Engineer: The target is a DUF2513 domain-containing protein from Bacillaceae: MKLNYDCVRSILLELEENLTLNDGVTLYQLKDFETFKEYGYETSVYALTKLIEADFLNGSVSRADNKIDYIGVGSITWDGHQFLDNIRDNAVWSKTKDAVKSLSSVSLSILSNVGESITKKLIGLE

The starting binder is a nanobody, numbered sequentially along its chain: QVQLQESGGGLVQAGGSLRLSCAASGSLDGIQNTGWYRQAPGKEREFVAAIYASGKINYADSVKGRFTISRDNAKNTVYLQMNSLKPEDTAVYYCAVLRYGDKFNLYWGQGTQVTVSS

Predicted starting complex, target first:
Amino acid sequence: MKLNYDCVRSILLELEENLTLNDGVTLYQLKDFETFKEYGYETSVYALTKLIEADFLNGSVSRADNKIDYIGVGSITWDGHQFLDNIRDNAVWSKTKDAVKSLSSVSLSILSNVGESITKKLIGLE
Amino acid sequence: QVQLQESGGGLVQAGGSLRLSCAASGSLDGIQNTGWYRQAPGKEREFVAAIYASGKINYADSVKGRFTISRDNAKNTVYLQMNSLKPEDTAVYYCAVLRYGDKFNLYWGQGTQVTVSS
């Protein structure tokens, strides 16, 4: 299943807006998030699991019978914040996607590096 | 370990009210979220209301304005006041706690039946 970059960014932004330091949410609540309504259950759950695996989100995925049983999500990690900060700005994100669109796919690490490079140009660091 | 005990369920006529209680015991540090969920026969379990560690409150759209979640920290108890009940609110209501640790842990109560007759 392909990782949807817009969904990944949307999840991180929505979690940042809705959770404070000691808060957490369950998959049952995430289903009511705007991201889940926009991208659908499968795309959003896949993005969540990859963000947790990549240590961009503090969270846990529980599986039973080869199915997701539950997800709990807490804070965005240090690495998750660095990733998000490189791509949160709409102009940066648009240019980041344009920069990688000719490739069949790129890693989250590459997306972050491209976003950082674009940000440096915008603030005059070249 | 968190143990949860729901109470306050029962049979009520449409338009009526019930107050559910969820008493928590055990290891109560690191609770990120305490919430109410419900499951009607033949349907998937769904979110009803939650109160976060921060005190922020969330409601499902279907219950907003009719249900009120509250917390009594001295008693380690979370309440769900259910007003203007409808037959579609008929379900088993579960309390759940999301507790931080090395892994996020979701703990469930045993459930309490709410039946709303027309």
């Amino acid at each position: 299943m392909k990782l949807n970059y817009d969904c990944v960014r949307s999840i991180l932004l929505e979690l940042e807006e809705n959770l404070t330091l000691n808060d957490g949410v369950t998959l049952y609540q995430l289903k009511d998030f705007e991201t889940f309504k926009e991208y659908g259950y499968e795309t959003s759950v896949y993005a969540l699991t990859k963000l947790i695996e990549a240590d961009f989100l503090n969270g846990s995925v529980s599986r039973a019978d080869n199915k997701i049983d539950y997800i709990g999500v807490g804070s965005i990690t240090w690495d998750g914040h660095q990733f998000l900060d490189n791509i949160r700005d709409n102009a940066v994100w648009s240019k980041t996607k344009d920069a990688v669109k000719s490739l069949s796919s790129v890693s989250l690490s590459i997306l972050s590096n491209v976003g950082e490079s674009i940000t440096k140009k915008l603030i005059g660091l070249e | 370990q968190v143990q949860l005990q729901e109470s306050g369920g029962g049979l009520v006529q449409a338009g009526g009210s019930l107050r559910l209680s969820c008493a928590a015991s055990g290891s109560l540090d690191g609770i990120q979220n305490t919430g109410w969920y419900r499951q009607a026969p033949g349907k998937e379990r769904e979110f009803v209301a939650a109160i976060y560690a921060s005190g922020k409150i969330n409601y499902a759209d279907s219950v907003k304005g009719r249900f009120t979640i509250s917390r009594d920290n001295a008693k380690n108890t979370v309440y769900l006041q259910m007003n203007s009940l409808k037959p579609e609110d008929t379900a088993v209501y579960y309390c759940a706690v999301l507790r931080y640790g090395d892994k996020f842990n979701l703990y469930w109560g045993q459930g309490t039946q709410v039946t709303v007759s027309s």

Where do they meet?

Analyst: The nanobody covers the target's loop from L19 to T26, neighboring helix residues N18, Y28 and Q29, and strands around N58 and G72. All three CDRs take part, along with framework residues. Every structure and outcome here is computed, not measured.

Engineer: The first trial is L98P. In CDR3, L98 rests against target G24, V25, T26 and G72. Does the variant bind more or less avidly?

Analyst: Far less avidly, the prediction says. No reliable pose emerges. Proline probably removes a central hydrophobic contact and constrains the CDR3 backbone.

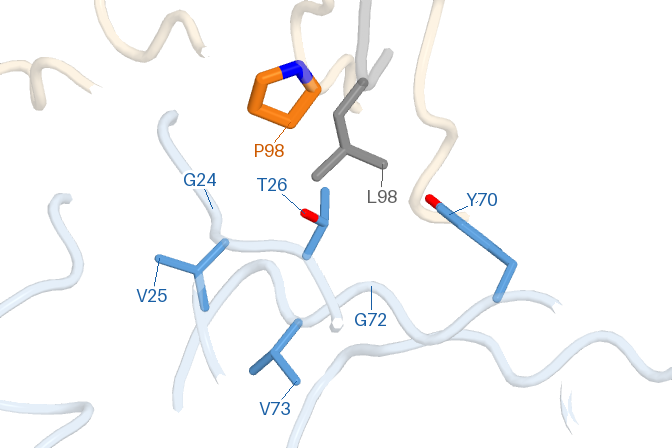
L98P near target G24, V25, T26 and G72, with the old side chain gray, the new one orange and target residues blue. Dashes in these pictures mark polar contacts in a single prediction; the text goes by what most predictions agree on, which may be fewer bonds.

Engineer: In CDR1, N33 hydrogen-bonds to target Q29 and the G24 backbone. Before I order N33L, does it hurt binding?

Analyst: Yes, predicted binding suffers badly, and the complex cannot be placed with confidence. Leucine is similar in size, but its side chain cannot form those bonds.

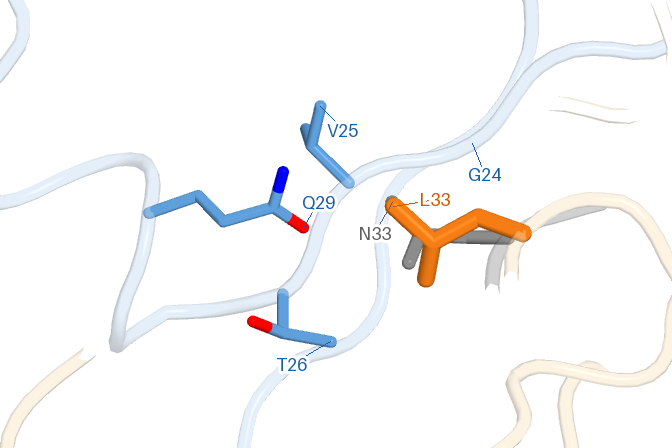
N33L laid onto the earlier pose, near target G24 and Q29.

Engineer: K56 in CDR2 hydrogen-bonds to the side chain and backbone of target N18. Is K56T a gain or a loss?

Analyst: A large predicted loss, again without a dependable pose. Threonine is probably too short to reach N18.

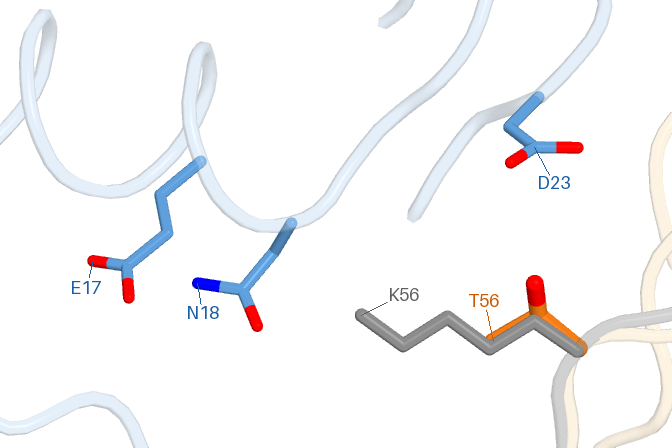
K56T laid onto the earlier pose, near target E17, N18 and D23.

Engineer: S54H/K56H changes that lysine and CDR2's S54, whose backbone and hydroxyl both bond to target D23. More avid or less?

Analyst: Much less, as modelled. H54 only grazes target L21, and H56 bonds to D23 instead of N18. Binder E44 gains a salt bridge to target K31, but bonds to target T26 and Q29 disappear. The rings may unsettle CDR2, though neither can be blamed alone.

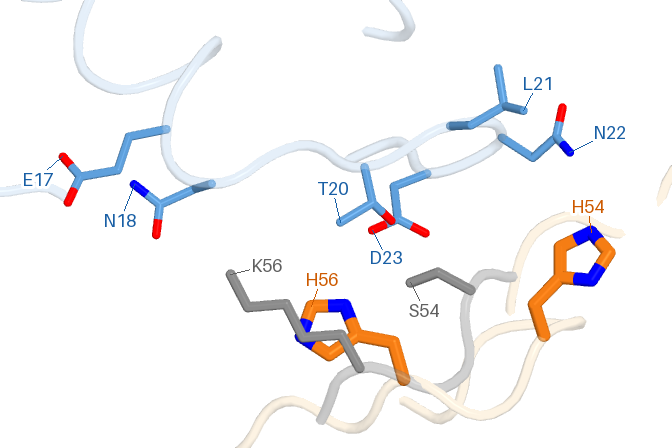
S54H/K56H near target N18, L21 and D23.

Engineer: S54A/L106V changes that serine and CDR3's L106, which touches target T26 and Y70 and bonds to Y70 through its backbone. Does it hurt?

Analyst: Yes, computed binding drops. A54 makes no lasting contact, and V106 only packs against Y70. The missing hydroxyl, the shorter hydrophobic side chain, or both could be responsible.

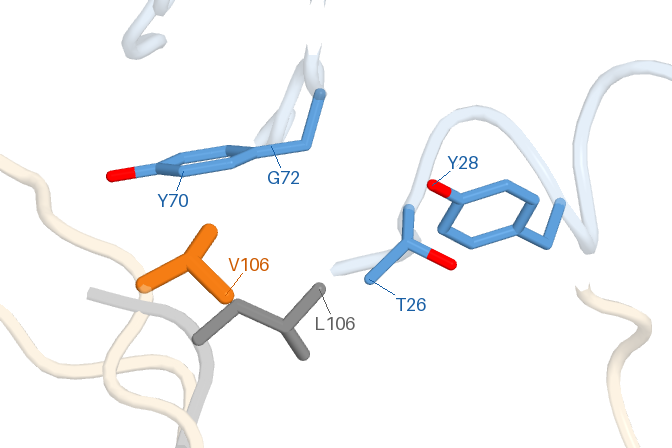
L106V near target T26, Y28 and Y70.

Engineer: Y52 in CDR2 lies against target L19, D23 and V25 and hydrogen-bonds to Q29. Is Y52L a gain or a loss?

Analyst: A predicted gain, so it becomes the incumbent. L52 keeps only the D23 and V25 contacts. The contacts don't explain the improvement, though a smaller hydrophobic group may fit the loop more easily.

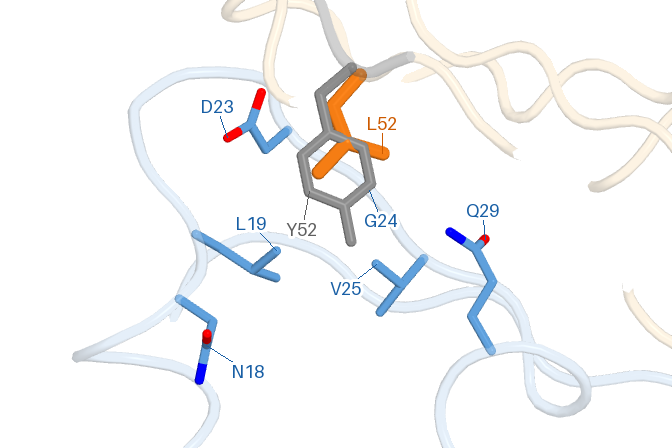
Y52L near target L19, D23, V25 and Q29.

Engineer: In the incumbent's CDR3, Y100 touches target N22, while F104 spans N22 to G24, N58 and G72 to G74. Is Y100R/F104Y more or less avid?

Analyst: Less avid, by prediction. R100 hydrogen-bonds to N22, but Y104 leaves the loop and V73, and binder K56 loses its bond to N18. The added hydroxyl may fit poorly, although the arginine could also contribute.

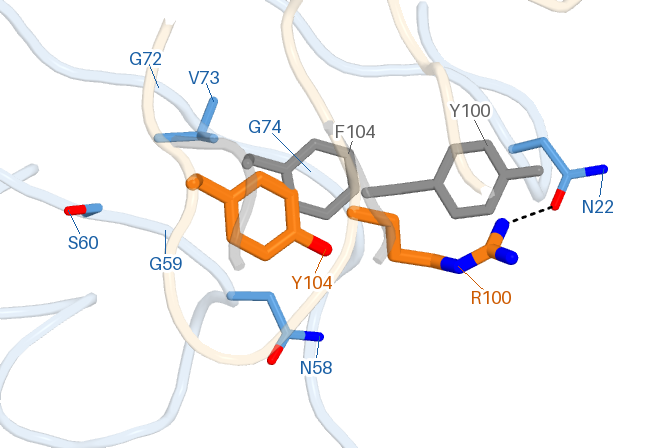
Y100R/F104Y near target N22, N58, G59 and G72 to G74.

Engineer: Y100M/L106F replaces the tyrosine on target N22 and the leucine on T26 and Y70. Would ordering it cost me binding?

Analyst: No, it is predicted to be essentially neutral, and the incumbent stays. M100 extends to D23 and G24, while F106 adds Y28 and a backbone bond to Y70. Framework Y37 and R45 lose their respective links to T26 and Y28, perhaps cancelling the gains.

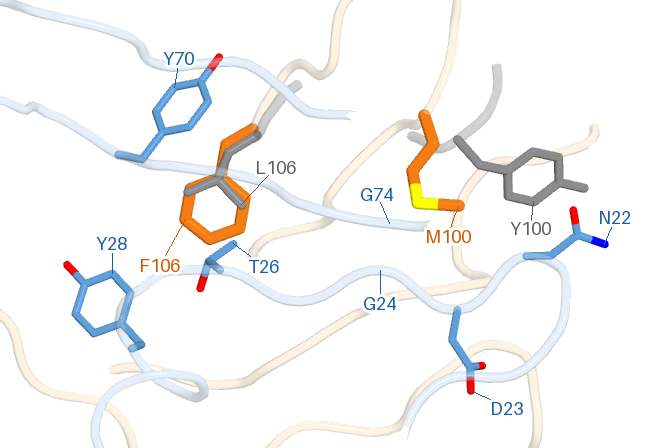
Y100M/L106F near target N22 to G24, T26, Y28 and Y70.

Engineer: K103 in CDR3 bonds to target S60 through its backbone. Is K103G a gain or a loss?

Analyst: A wash in the model, so it is not kept. G103 hardly meets S60, while binder Y100 picks up target D23, G74 and S75. The lysine side chain seems dispensable.

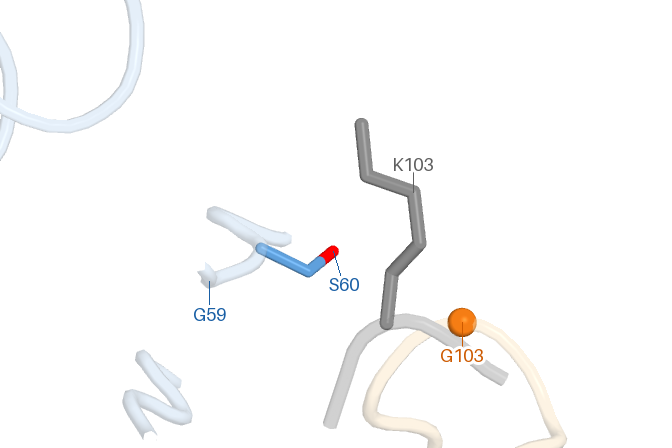
K103G near target G59 and S60.

Engineer: A53 in CDR2 touches target N22 and makes a backbone bond to D23. N105 in CDR3 hydrogen-bonds to target S60 and Y70. Does A53R/N105T bind more or less avidly?

Analyst: More avidly, the prediction indicates, and both mutations join Y52L in the incumbent. R53 keeps alanine's contacts, while T105 just brushes Y70. Arginine might complement the acidic D23, but no salt bridge appears, and neither mutation can be credited separately.

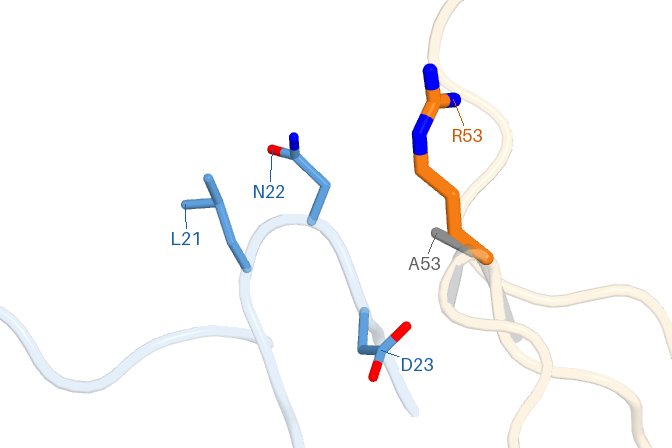
A53R near target L21, N22 and D23.

Engineer: R53T/K56L changes that arginine on N22 and D23, plus the lysine bonded to the target's N18 backbone. Does it hurt?

Analyst: Yes, expected binding falls sharply. T53 preserves the contacts, but L56 scarcely reaches N18, and binder F104 loses its backbone bond to Y70. Given K56T, losing the lysine is the likelier cause.

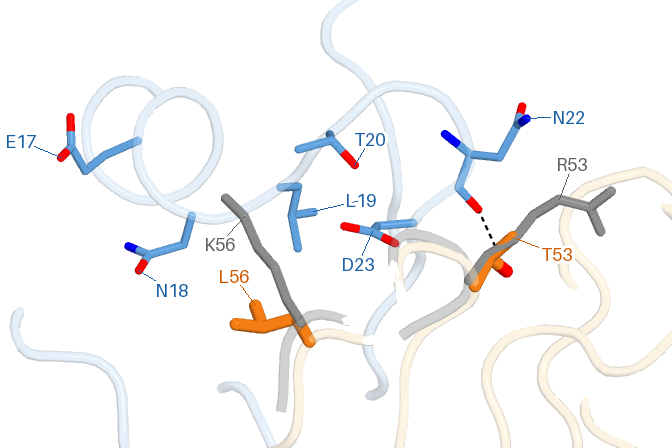
R53T/K56L near target N18, N22 and D23.

Engineer: Binder N33 still bonds to target G24 and Q29. Is N33G a gain or a loss?

Analyst: A heavy computed loss, with no trustworthy pose. Glycine and leucine both lack the amide, which suggests that its hydrogen bonds matter.

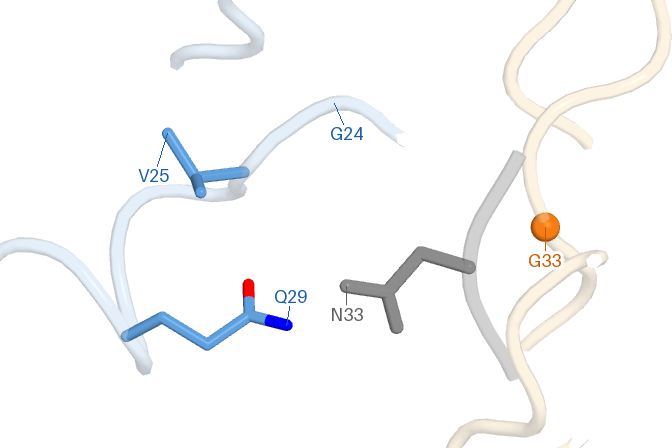
N33G near target G24, V25 and Q29.

Engineer: Q32 in CDR1 leans on target N22 and D23. Binder F104 now covers target N58 to S60 and G72 to G74, with backbone bonds to S60 and Y70. Is Q32H/F104H more or less avid?

Analyst: Far less, as predicted. H32 has no stable contact, and H104 retains only N58 and G72. A smaller, more polar ring probably covers these glycine-rich strands poorly, though either mutation could matter.

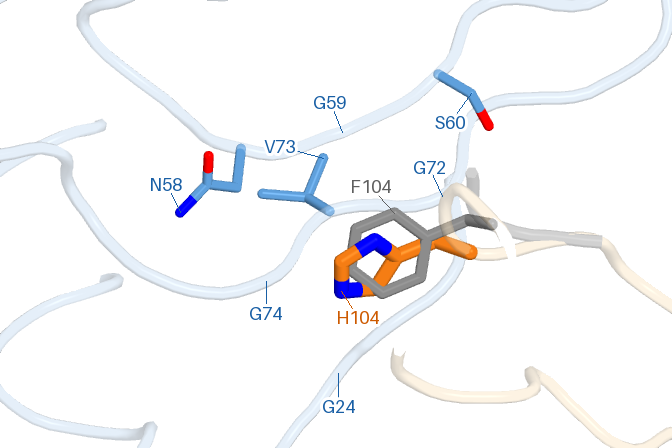
F104H near target N58 to S60 and G72 to G74.

Engineer: L98Y/L106W replaces the leucine on target G24 to T26 and G72, and the one on T26 and Y70. Before it goes on the order sheet, does it hurt?

Analyst: Yes, modelled binding suffers greatly. W106 keeps both partners, but Y98 touches only G24, and CDR1's contacts rearrange. The added bulk likely disturbs the fit.

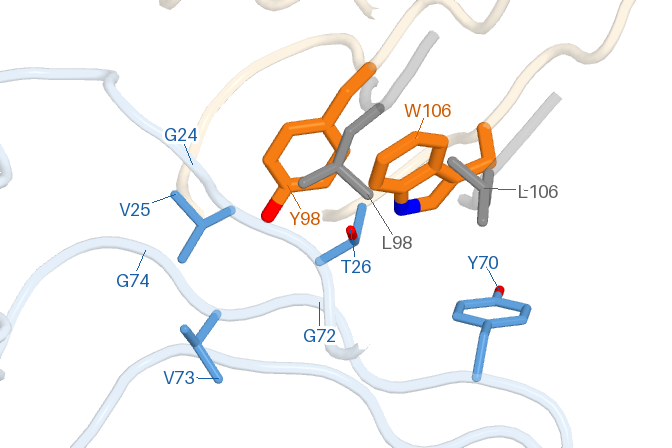
L98Y/L106W near target G24 to T26, Y70 and G72.

Engineer: S54G/F104E changes the serine bonded to target D23 and the phenylalanine across the strands. Gain or loss?

Analyst: A large predicted loss, with no credible pose. Removing the hydroxyl and putting a charge where a hydrophobic ring sat could each be costly.

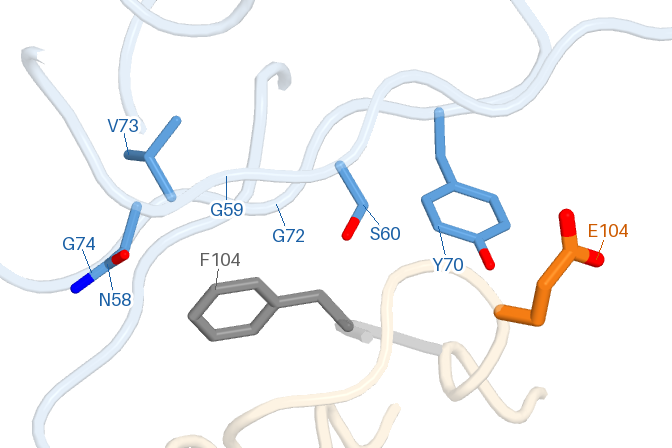
F104E laid onto the earlier pose, near target N58 to S60 and G72 to G74.

Engineer: Which design comes out best?

Analyst: Y52L/A53R/N105T, predicted to be far better than the start, with a confidently modelled interface: QVQLQESGGGLVQAGGSLRLSCAASGSLDGIQNTGWYRQAPGKEREFVAAILRSGKINYADSVKGRFTISRDNAKNTVYLQMNSLKPEDTAVYYCAVLRYGDKFTLYWGQGTQVTVSS

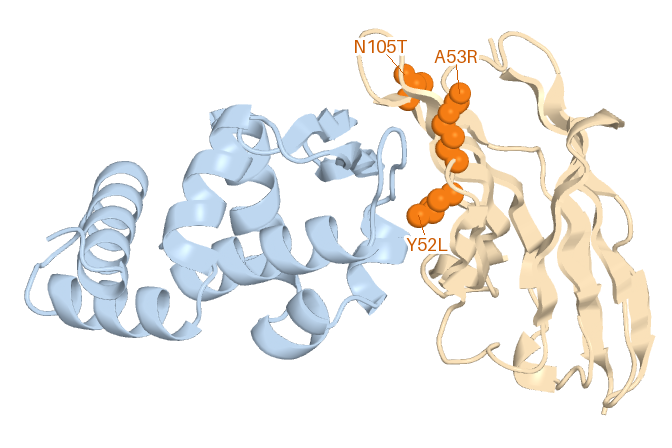
The final complex, with the target pale blue, the binder pale orange and side chains that differ from the start as orange spheres.

Engineer: What does this target want from a binder?

Analyst: The predictions favor precise polar partners around its loop: binder N33 for target G24 and Q29, S54 for D23, and a long K56 for N18. They favor hydrophobic packing alongside, with leucine at 52 and 98, phenylalanine at 104 over the strands, and leucine or possibly phenylalanine at 106. Framework Y37, R45, F47 and W108 surround target Y28, though none is varied here. R53 and T105 are supported as a pair, while positions 100 and 103 look more tolerant.

The predictions argue against proline at 98 and against removing the polar groups at 33 and 56. On evidence from paired mutations only, they also discourage replacing S54, making 104 more polar, or enlarging 98 and 106 together.